Researcher: The target is bacterial holo-[acyl-carrier-protein] synthase.

Target sequence: MYKIGVDIVNVSRIKKAILNNEYFLKKVFSEKEIEYCEKRKNKYESYSARFAAKEAYLKAIGTGIVDINLNKIEIVNLESGKPNLYVNDEMIDGDVSLSHTEDTAIAYVIIKSSI

Starting binder: SKEEMLTLEVLDDMEDLFSLPAGRRYWKIARKNVAAYLKEKGLKEVSETAFDEIMLRSYREVFGEESYQKKIAQ

Predicted structure:
């Protein structure tokens, strides 16, 4: 059985939150995610896609709550550029896809469930 | 190292960003509890340590004991 989640976020609102408080940045994003995004030309689009991925994951598991710290839902790219999703340092049994414009970011998460 | 001092603005940003109703309720309750703490203590800012304690208590209040136990086990 597969579970699915999708989320869309406004880039300017993520940018505002990151600029307003370092606490937001550290609580939402892991050190690996911050390092990756800070190297991107359009870093706030990258941050926004990752935020969307975290919410998409939470939608896919179906609880609608933050059972874990958001920075433990990690999007880490392979050298090929392909994003993978890790939860508490374990790769999910599923996949993630990210897309964005300068204004909007979207993430799609699919999880393979044995139930 | 030095604790970061926080204001309620961080909670406004979190509540504003969440699309999930339970997540939005959590941030709203947490903001109410932090505000009550600030008023009780006569403070304008909350330490990161106190903030984290209030956030964890608020999480337990909103999501219940089972979810709370899963969260602290991380």
């Amino acid at each position: 059985m597969y579970k699915i989640g999708v989320d869309i976020v406004n880039v300017s609102r993520i940018k505002k939150a990151i600029l307003n408080n370092e606490y937001f940045l550290k609580k939402v994003f892991s050190e690996k995610e911050i390092e990756y995004c800070e190297k991107r030309k359009n870093k706030y689009e990258s941050y926004s896609a990752r935020f969307a991925a975290k919410e998409a994951y939470l939608k896919a598991i179906g609880t609608g709550i933050v059972d874990i710290n958001l920075n433990k839902i990690e999007i880490v790219n392979l050298e090929s550029g392909k994003p993978n999703l890790y939860v508490n340092d374990e790769m999910i049994d599923g996949d993630v896809s990210l897309s964005h414009t300068e204004d909007t970011a979207i993430a799609y998460v699919i999880i393979k469930s044995s139930i | 190292s030095k604790e970061e001092m926080l204001t309620l603005e961080v909670l406004d940003d979190m509540e504003d960003l969440f699309s999930l109703p339970a997540g939005r309720r959590y941030w709203k309750i947490a903001r109410k509890n932090v505000a009550a703490y600030l008023k009780e203590k006569g403070l304008k800012e909350v330490s990161e340590t106190a903030f984290d304690e209030i956030m964890l208590r608020s999480y337990r209040e909103v999501f219940g004991e089972e979810s709370y136990q899963k969260k602290i086990a991380q």

Modeller: All structures and outcomes here are computational predictions about the binding interface, not measurements.

Researcher: The first candidate puts E4Q, E9R and S19D into the binder. Glu4 sits near the target's like-charged Glu22, Glu9 grazes its Asn20, and Ser19 hydrogen-bonds to its Glu55. What is the net effect on binding?

Modeller: A large predicted loss, with no reliable bound arrangement. Aspartate at position 19 may repel target Glu55, although the other mutations could contribute. The starting binder remains the parent, the design that mutations are made from.

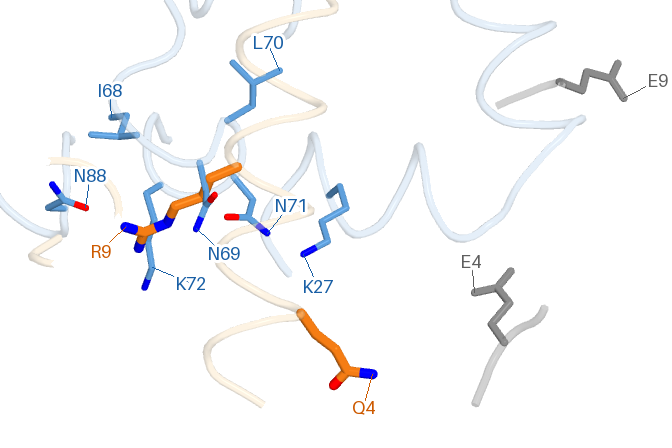
E4Q and E9R are laid onto the parent's pose, with old side chains gray, new ones orange, and target residues, including Lys27, Ile68 and Leu70, blue. In every panel, a dashed line is a polar contact in that particular model; the text goes by what most predictions agree on, which may be fewer bonds.

Researcher: Binder Leu6 rests on target Tyr23, and Leu20 against target Lys59 and Gly64. With L6I and L20K, is binding tighter, looser or the same?

Modeller: About the same in the prediction, so the parent stays. Ile6 keeps the tyrosine contact. Lys20 forms a salt bridge with target Asp7 but sits near the target's positive Lys59, and binder Asp16 loses a backbone hydrogen bond to target Arg13. These effects may cancel.

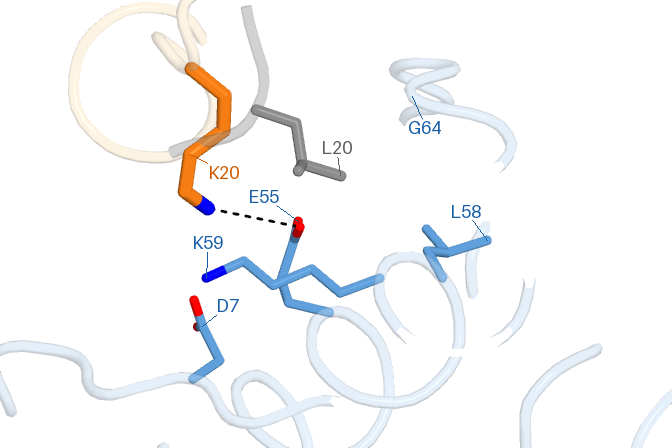
L20K is shown with target Asp7, Glu55, Lys59 and Gly64.

Researcher: S19Q changes the serine bonded to target Glu55, and F63V the ring lying on target Ile65. Gain, loss or no change?

Modeller: A predicted loss. The candidate cannot be placed with confidence, so its contacts are unknown. Glutamine may be too long to reproduce serine's hydrogen bonding, while valine offers less nonpolar surface than phenylalanine.

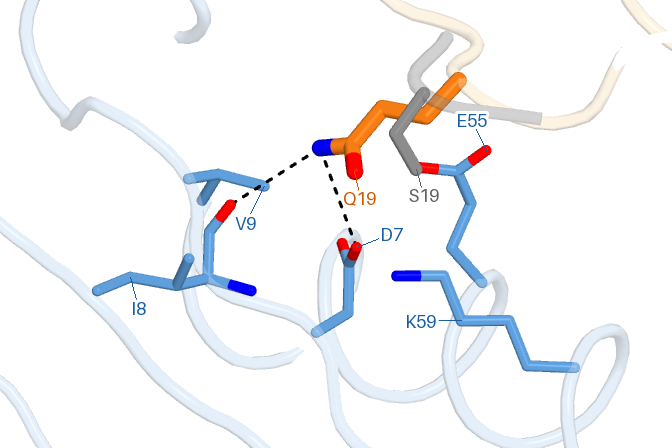
S19Q is shown with target Asp7, Glu55 and Lys59.

Researcher: Binder Phe18 nestles among target Phe51, Glu55, Val66 and Leu70, and Leu20, in the same loop, meets target Lys59 and Gly64. Would F18L with L20F make the complex more or less stable?

Modeller: Less stable, as modelled, and without a dependable pose. The swap preserves the loop's composition, which suggests that the placement of the ring matters more than overall hydrophobicity.

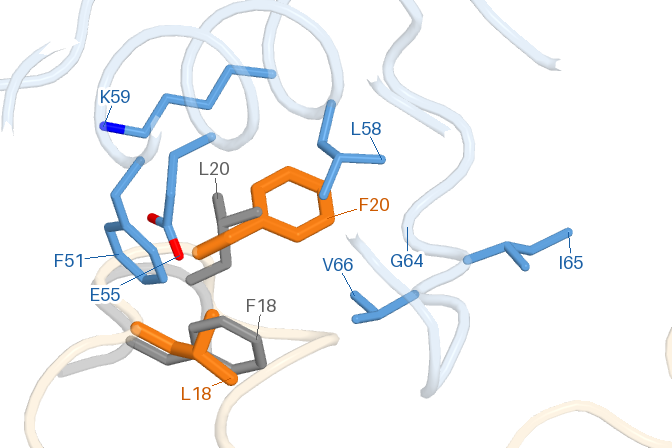
F18L and L20F appear with target Phe51, Glu55, Lys59 and Val66.

Researcher: In the binder, Val10 touches target Asn21, Leu17 lies against target Arg13, Ile14, Phe24 and Phe51, and Phe18 shares that last ring. Do V10R, L17E and F18V affect binding?

Modeller: They seem to: predicted binding weakens greatly, and no convincing complex emerges. Pushing a charge into a largely nonpolar patch while shrinking the neighbouring side chain is a plausible cause.

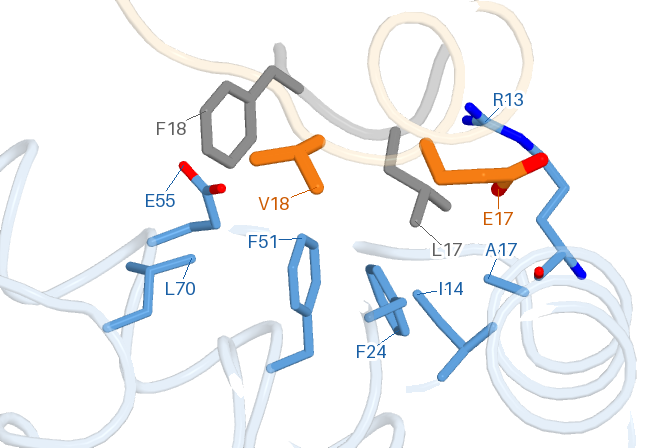
L17E and F18V appear with target Arg13, Ile14, Phe24 and Phe51.

Researcher: Where does a candidate with E4I, L17V and Y26L stand relative to the parent? Glu4 is near target Glu22, Leu17 occupies that nonpolar patch, and Tyr26 has no consistent target contact.

Modeller: Ahead in predicted binding, and it becomes the parent. Ile4 lies against target Glu22, Tyr23 and Lys26, Val17 keeps leucine's partners, and Leu26 brushes target Val66 and Ile68. Replacing charge repulsion with packing at position 4 probably helps, but no mutation is isolated.

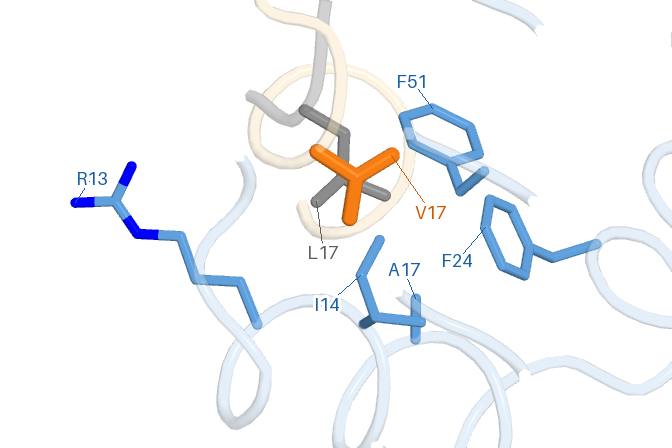
L17V is shown with target Arg13, Ile14, Phe24 and Phe51.

Researcher: Next are I4D, D13E and F63V. Ile4 has those new contacts, Asp13 engages target Lys16, Ala17 and Asn20, and Phe63 covers target Ile65. What is the net effect?

Modeller: A net loss in computed binding. Asp4 forms a salt bridge with target Lys26 but restores negative charge beside target Glu22. Glu13 keeps aspartate's polar bonds, and Val63 still reaches target Ile65. Renewed repulsion and the smaller side chain at 63 may be responsible.

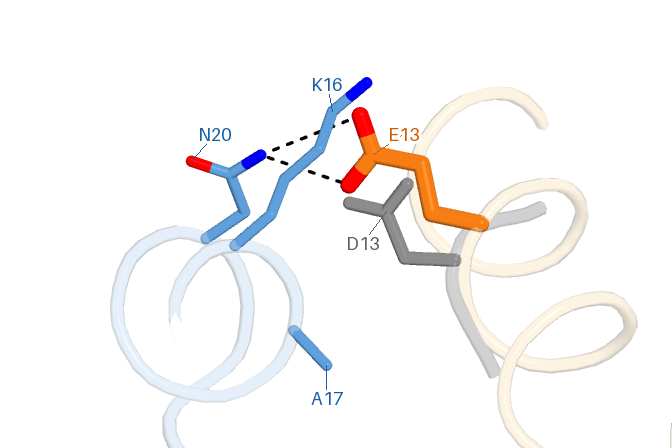
D13E is shown with target Lys16, Ala17 and Asn20.

Researcher: Binder Met14 leans on target Asn21 and Phe24, while Asp16 now only skims target Arg13. What is the verdict on M14Y with D16A: tighter, looser or the same?

Modeller: Tighter, by prediction, and both are carried forward. Tyr14 contacts target Ala17, Tyr23 and Phe24 and hydrogen-bonds to the target backbone at Asn21 and Phe24. Ala16 remains marginal. A ring that both packs and bonds seems the likelier contributor, though removing the aspartate could also matter.

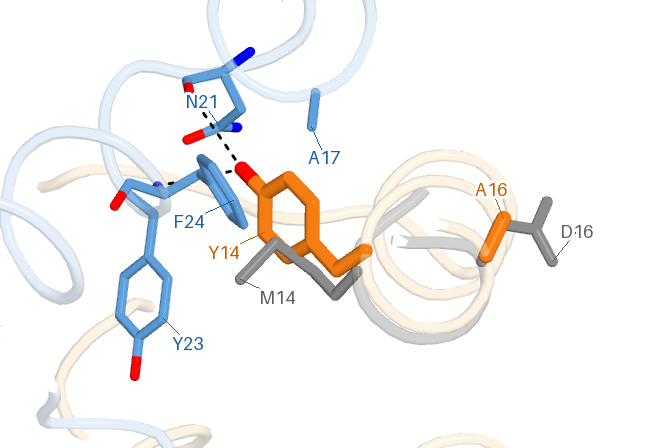
M14Y and D16A appear with target Ala17, Asn21, Tyr23 and Phe24.

Researcher: Binder Ile4 touches target Glu22 and Tyr23, Leu6 shares that tyrosine, and Phe18 meets target Phe51 and Leu70. Would I4N, L6W and F18Y leave the complex more or less stable?

Modeller: Far less stable in the model. Asn4 and Trp6 both reach target Tyr23, and Tyr18 keeps phenylalanine's partners, but some packing disappears at binder positions 4, 14, 20 and 59. A hydroxyl in nonpolar surroundings may be costly, yet the contacts don't fully explain so large a drop.

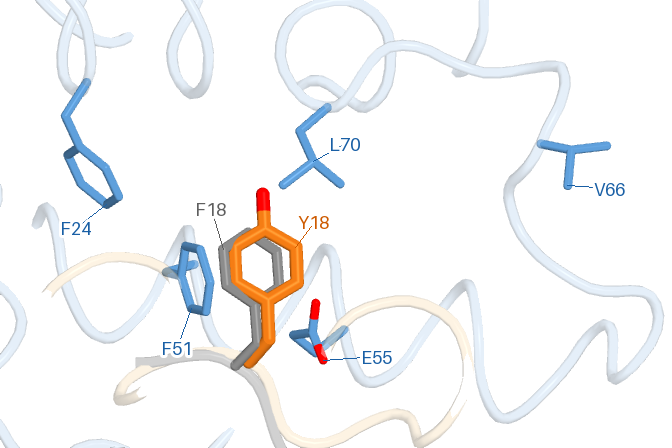
F18Y is shown with target Phe24, Phe51, Val66 and Leu70.

Researcher: Binder Ala22 lightly touches target Gly64 and Val66, and the binder's own Phe51 rests on target Tyr23. Gain, loss or no change from A22I with F51K?

Modeller: A large predicted loss, leaving no trustworthy pose. Lysine gives up an aromatic contact, and isoleucine may crowd the target loop.

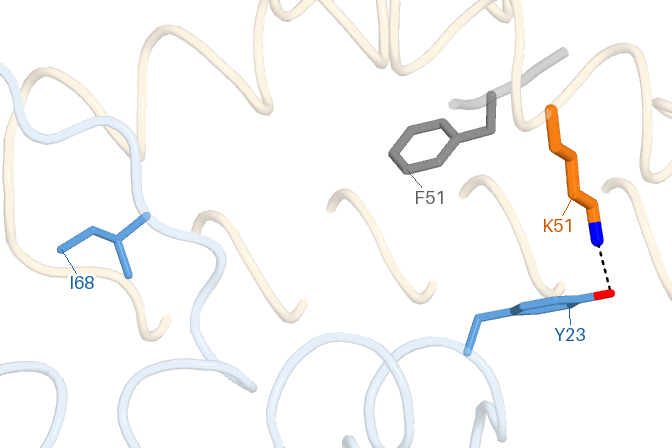
F51K is shown with target Tyr23 and Ile68.

Researcher: Do V17F, A22S and D52W affect binding? Val17 sits in the patch around target Ile14 and Phe24, and Ala22 borders target Val66. Asp52 hydrogen-bonds to target Tyr23 and pairs with target Lys27.

Modeller: They appear to: modelled binding weakens sharply, and the binder's placement becomes uncertain. Phenylalanine may overfill a site that accepts leucine or valine, and tryptophan cannot supply aspartate's salt bridge.

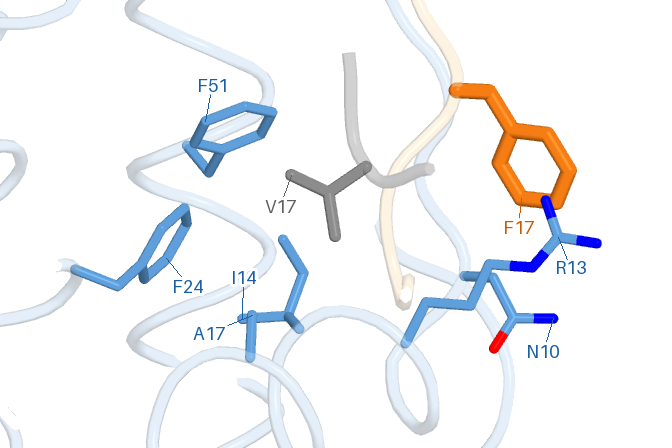
V17F is laid onto the parent's pose, with target Arg13, Ile14, Phe24 and Phe51.

Researcher: Where does A22I with F51R stand against the parent? Again these replace the alanine by target Val66 and the ring on target Tyr23.

Modeller: Far behind in predicted binding, with no well-defined complex. Arginine may be a poor substitute for the ring, but both candidates with a positive charge there also carry A22I, so the causes cannot be separated.

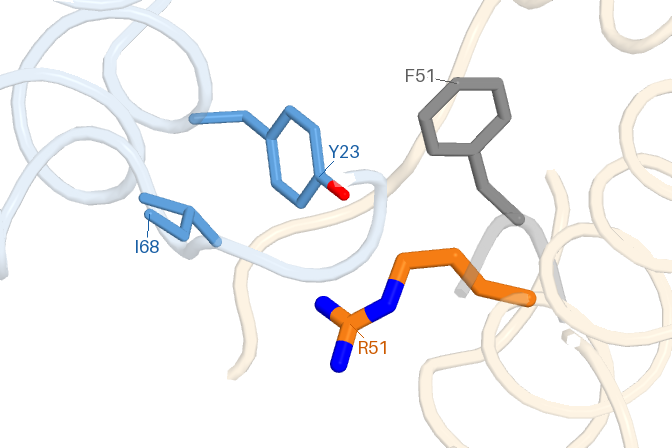
F51R is shown with target Tyr23 and Ile68.

Researcher: Binder Trp27 presses on target Ile68, and Ser67 just reaches target Ile65. What is the net effect of W27M with S67A?

Modeller: A net gain in predicted binding, making this the parent. Met27 and Ala67 only graze those same partners. However, binder Tyr14 gains a hydrogen bond to the backbone of target Ile68, and Leu26 settles against target Asp67, while Phe18 leaves target Leu70. Removing the bulky tryptophan may let its neighbours fit this target loop better.

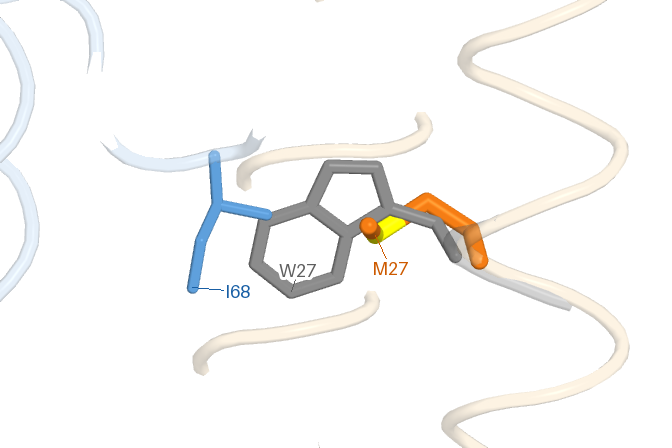
W27M is shown with target Ile68.

Researcher: Binder Asp13 touches target Ala17 and hydrogen-bonds to target Asn20, while binder Phe51 still lies on target Tyr23. Tighter, looser or the same with D13Q and F51I?

Modeller: Much looser, as computed. Gln13 makes only glancing contact with target Lys16 and Asn20, and binder Glu9 also loses its bond to that asparagine. Ile51 still touches the tyrosine. The lost hydrogen bonds and the missing ring could both contribute, despite contacts gained elsewhere.

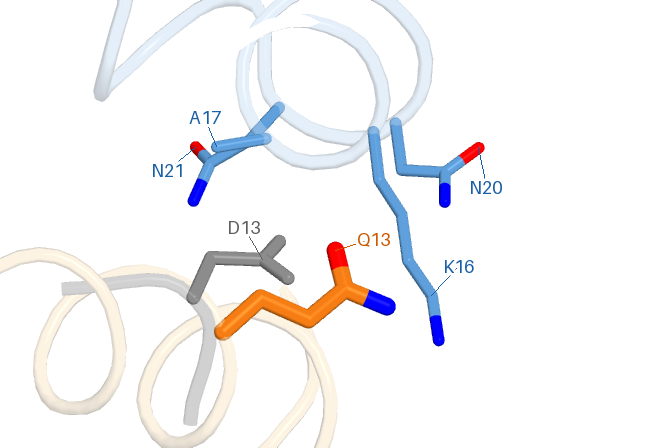
D13Q is shown with target Lys16, Ala17, Asn20 and Asn21.

Researcher: Binder Ile4 contacts target Glu22 and Tyr23. Leu20 lies against target Leu58, Lys59 and Val66, with a backbone hydrogen bond to target Glu55. Gain, loss or no change from I4R and L20R?

Modeller: Essentially no predicted change, so the parent is kept. Arg4 forms a salt bridge with target Glu22, and Arg20 with target Glu55, but binder Ser19 loses its hydrogen bonds to the latter. The new charge pairs may merely offset what is lost.

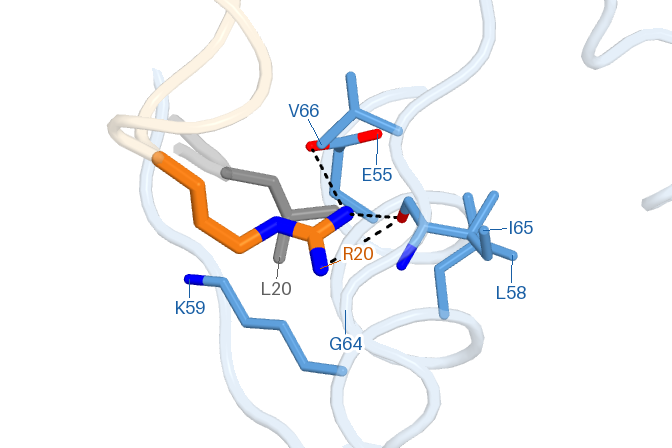
L20R is shown with target Glu55, Lys59, Ile65 and Val66.

Researcher: Binder Tyr14 fits against target Phe24, Val28 and Ile68, bonding to the last one's backbone, and Lys71 pairs with target Asp67. Would Y14I with K71N make the complex more or less stable?

Modeller: Less stable, by prediction. Ile14 retains only target Phe24, and Asn71 touches target Ile68 with no salt bridge. Both replacements are shorter and give up a polar interaction, which probably explains the decline.

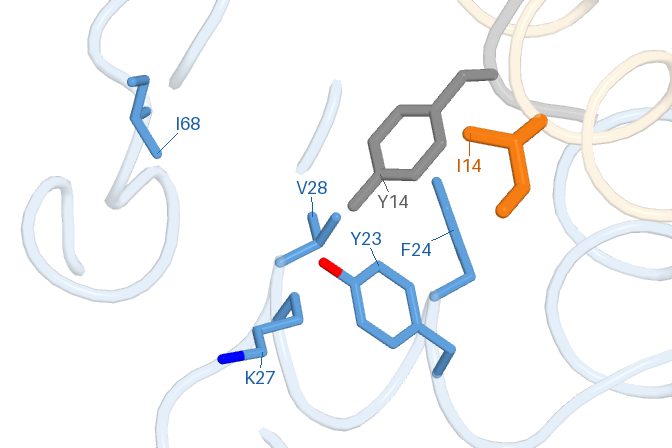
Y14I is shown with target Phe24, Val28 and Ile68.

Researcher: Binder Leu26 and Lys71 both engage target Asp67, through packing and charge respectively. Do L26W and K71L affect binding?

Modeller: They seem to: computed binding weakens. Trp26 meets target Val66 and Leu71 meets target Ile68, while binder Tyr14 loses its hold on that isoleucine. Added nonpolar bulk apparently fails to repay the lost salt bridge and hydrogen bond.

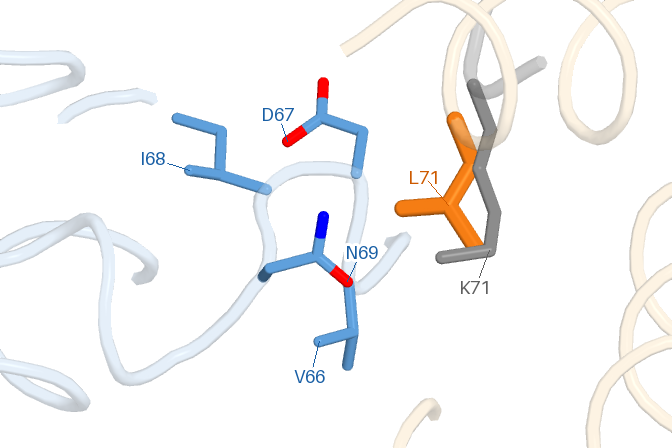
K71L is shown with target Val66, Asp67, Ile68 and Asn69.

Researcher: Where does a candidate with A16M, F18L and F63E stand? Ala16 has a backbone hydrogen bond to target Arg13, Phe18 contacts target Phe51 and Val66, and Phe63 covers target Ile65 and Val66.

Modeller: Behind the parent in predicted binding. Met16 spreads over target Arg13, Lys16 and Ala17, but Leu18 hardly reaches its neighbours, and Glu63 sets a charge against target Ile65. Losing the rings likely outweighs methionine's added packing.

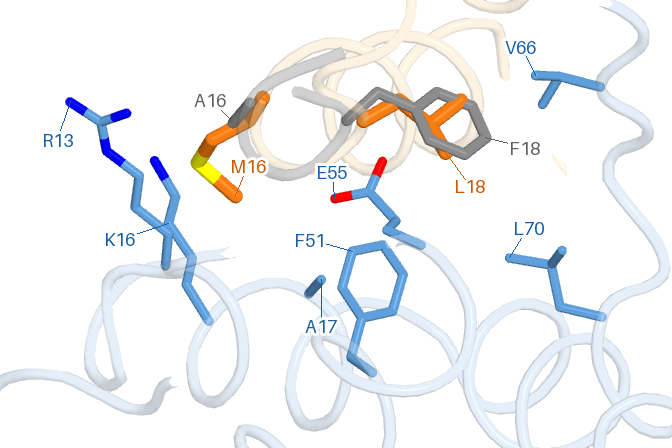
F18L and A16M appear with target Arg13, Lys16, Phe51 and Val66.

Researcher: Which design comes out best overall?

Modeller: The one carrying E4I, M14Y, D16A, L17V, Y26L, W27M and S67A. It is predicted to bind far better than the start, with a confidently modelled interface.

Final sequence: SKEIMLTLEVLDDYEAVFSLPAGRRLMKIARKNVAAYLKEKGLKEVSETAFDEIMLRSYREVFGEEAYQKKIAQ

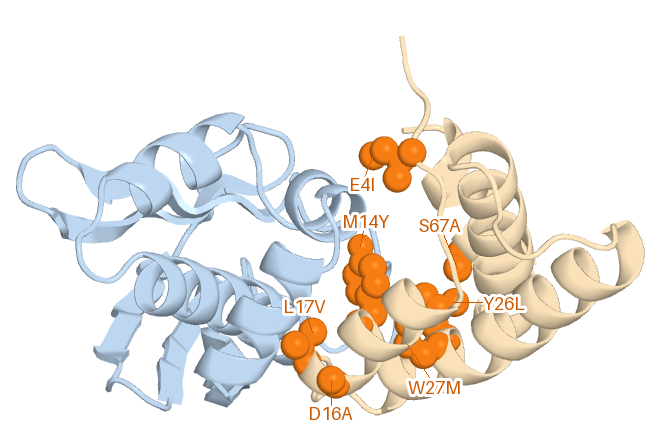
The final complex shows the target in pale blue and the binder in pale orange, with side chains that differ from the start as orange spheres.

Researcher: What does this target want from a binder?

Modeller: The mutations come in groups, so preferences at single positions are inferences. The predictions favor a fitted nonpolar core against target Ile14, Phe24 and Phe51, with an aliphatic side chain such as valine at binder position 17 and phenylalanine at 18. Tyrosine at 14 adds both packing and a bond to the target backbone. Binder Phe51 suits target Tyr23, and binder Phe63 suits target Ile65 and Val66.

Around that core, they favor keeping the binder's polar partners: Asp13 for target Asn20, Ser19 for target Asp7 and Glu55, Asp52 for target Tyr23 and Lys27, and Lys71 for target Asp67. Binder positions 4 and 20 appear to accept either aliphatic side chains or arginine.

In the binder, the predictions argue against negative charge at 4, 17, 19 or 63, large rings at 17, 26 or 27, enlarging Ala22, and replacing the interface phenylalanines. A new salt bridge is not expected to help if it brings repulsion or displaces existing hydrogen bonds.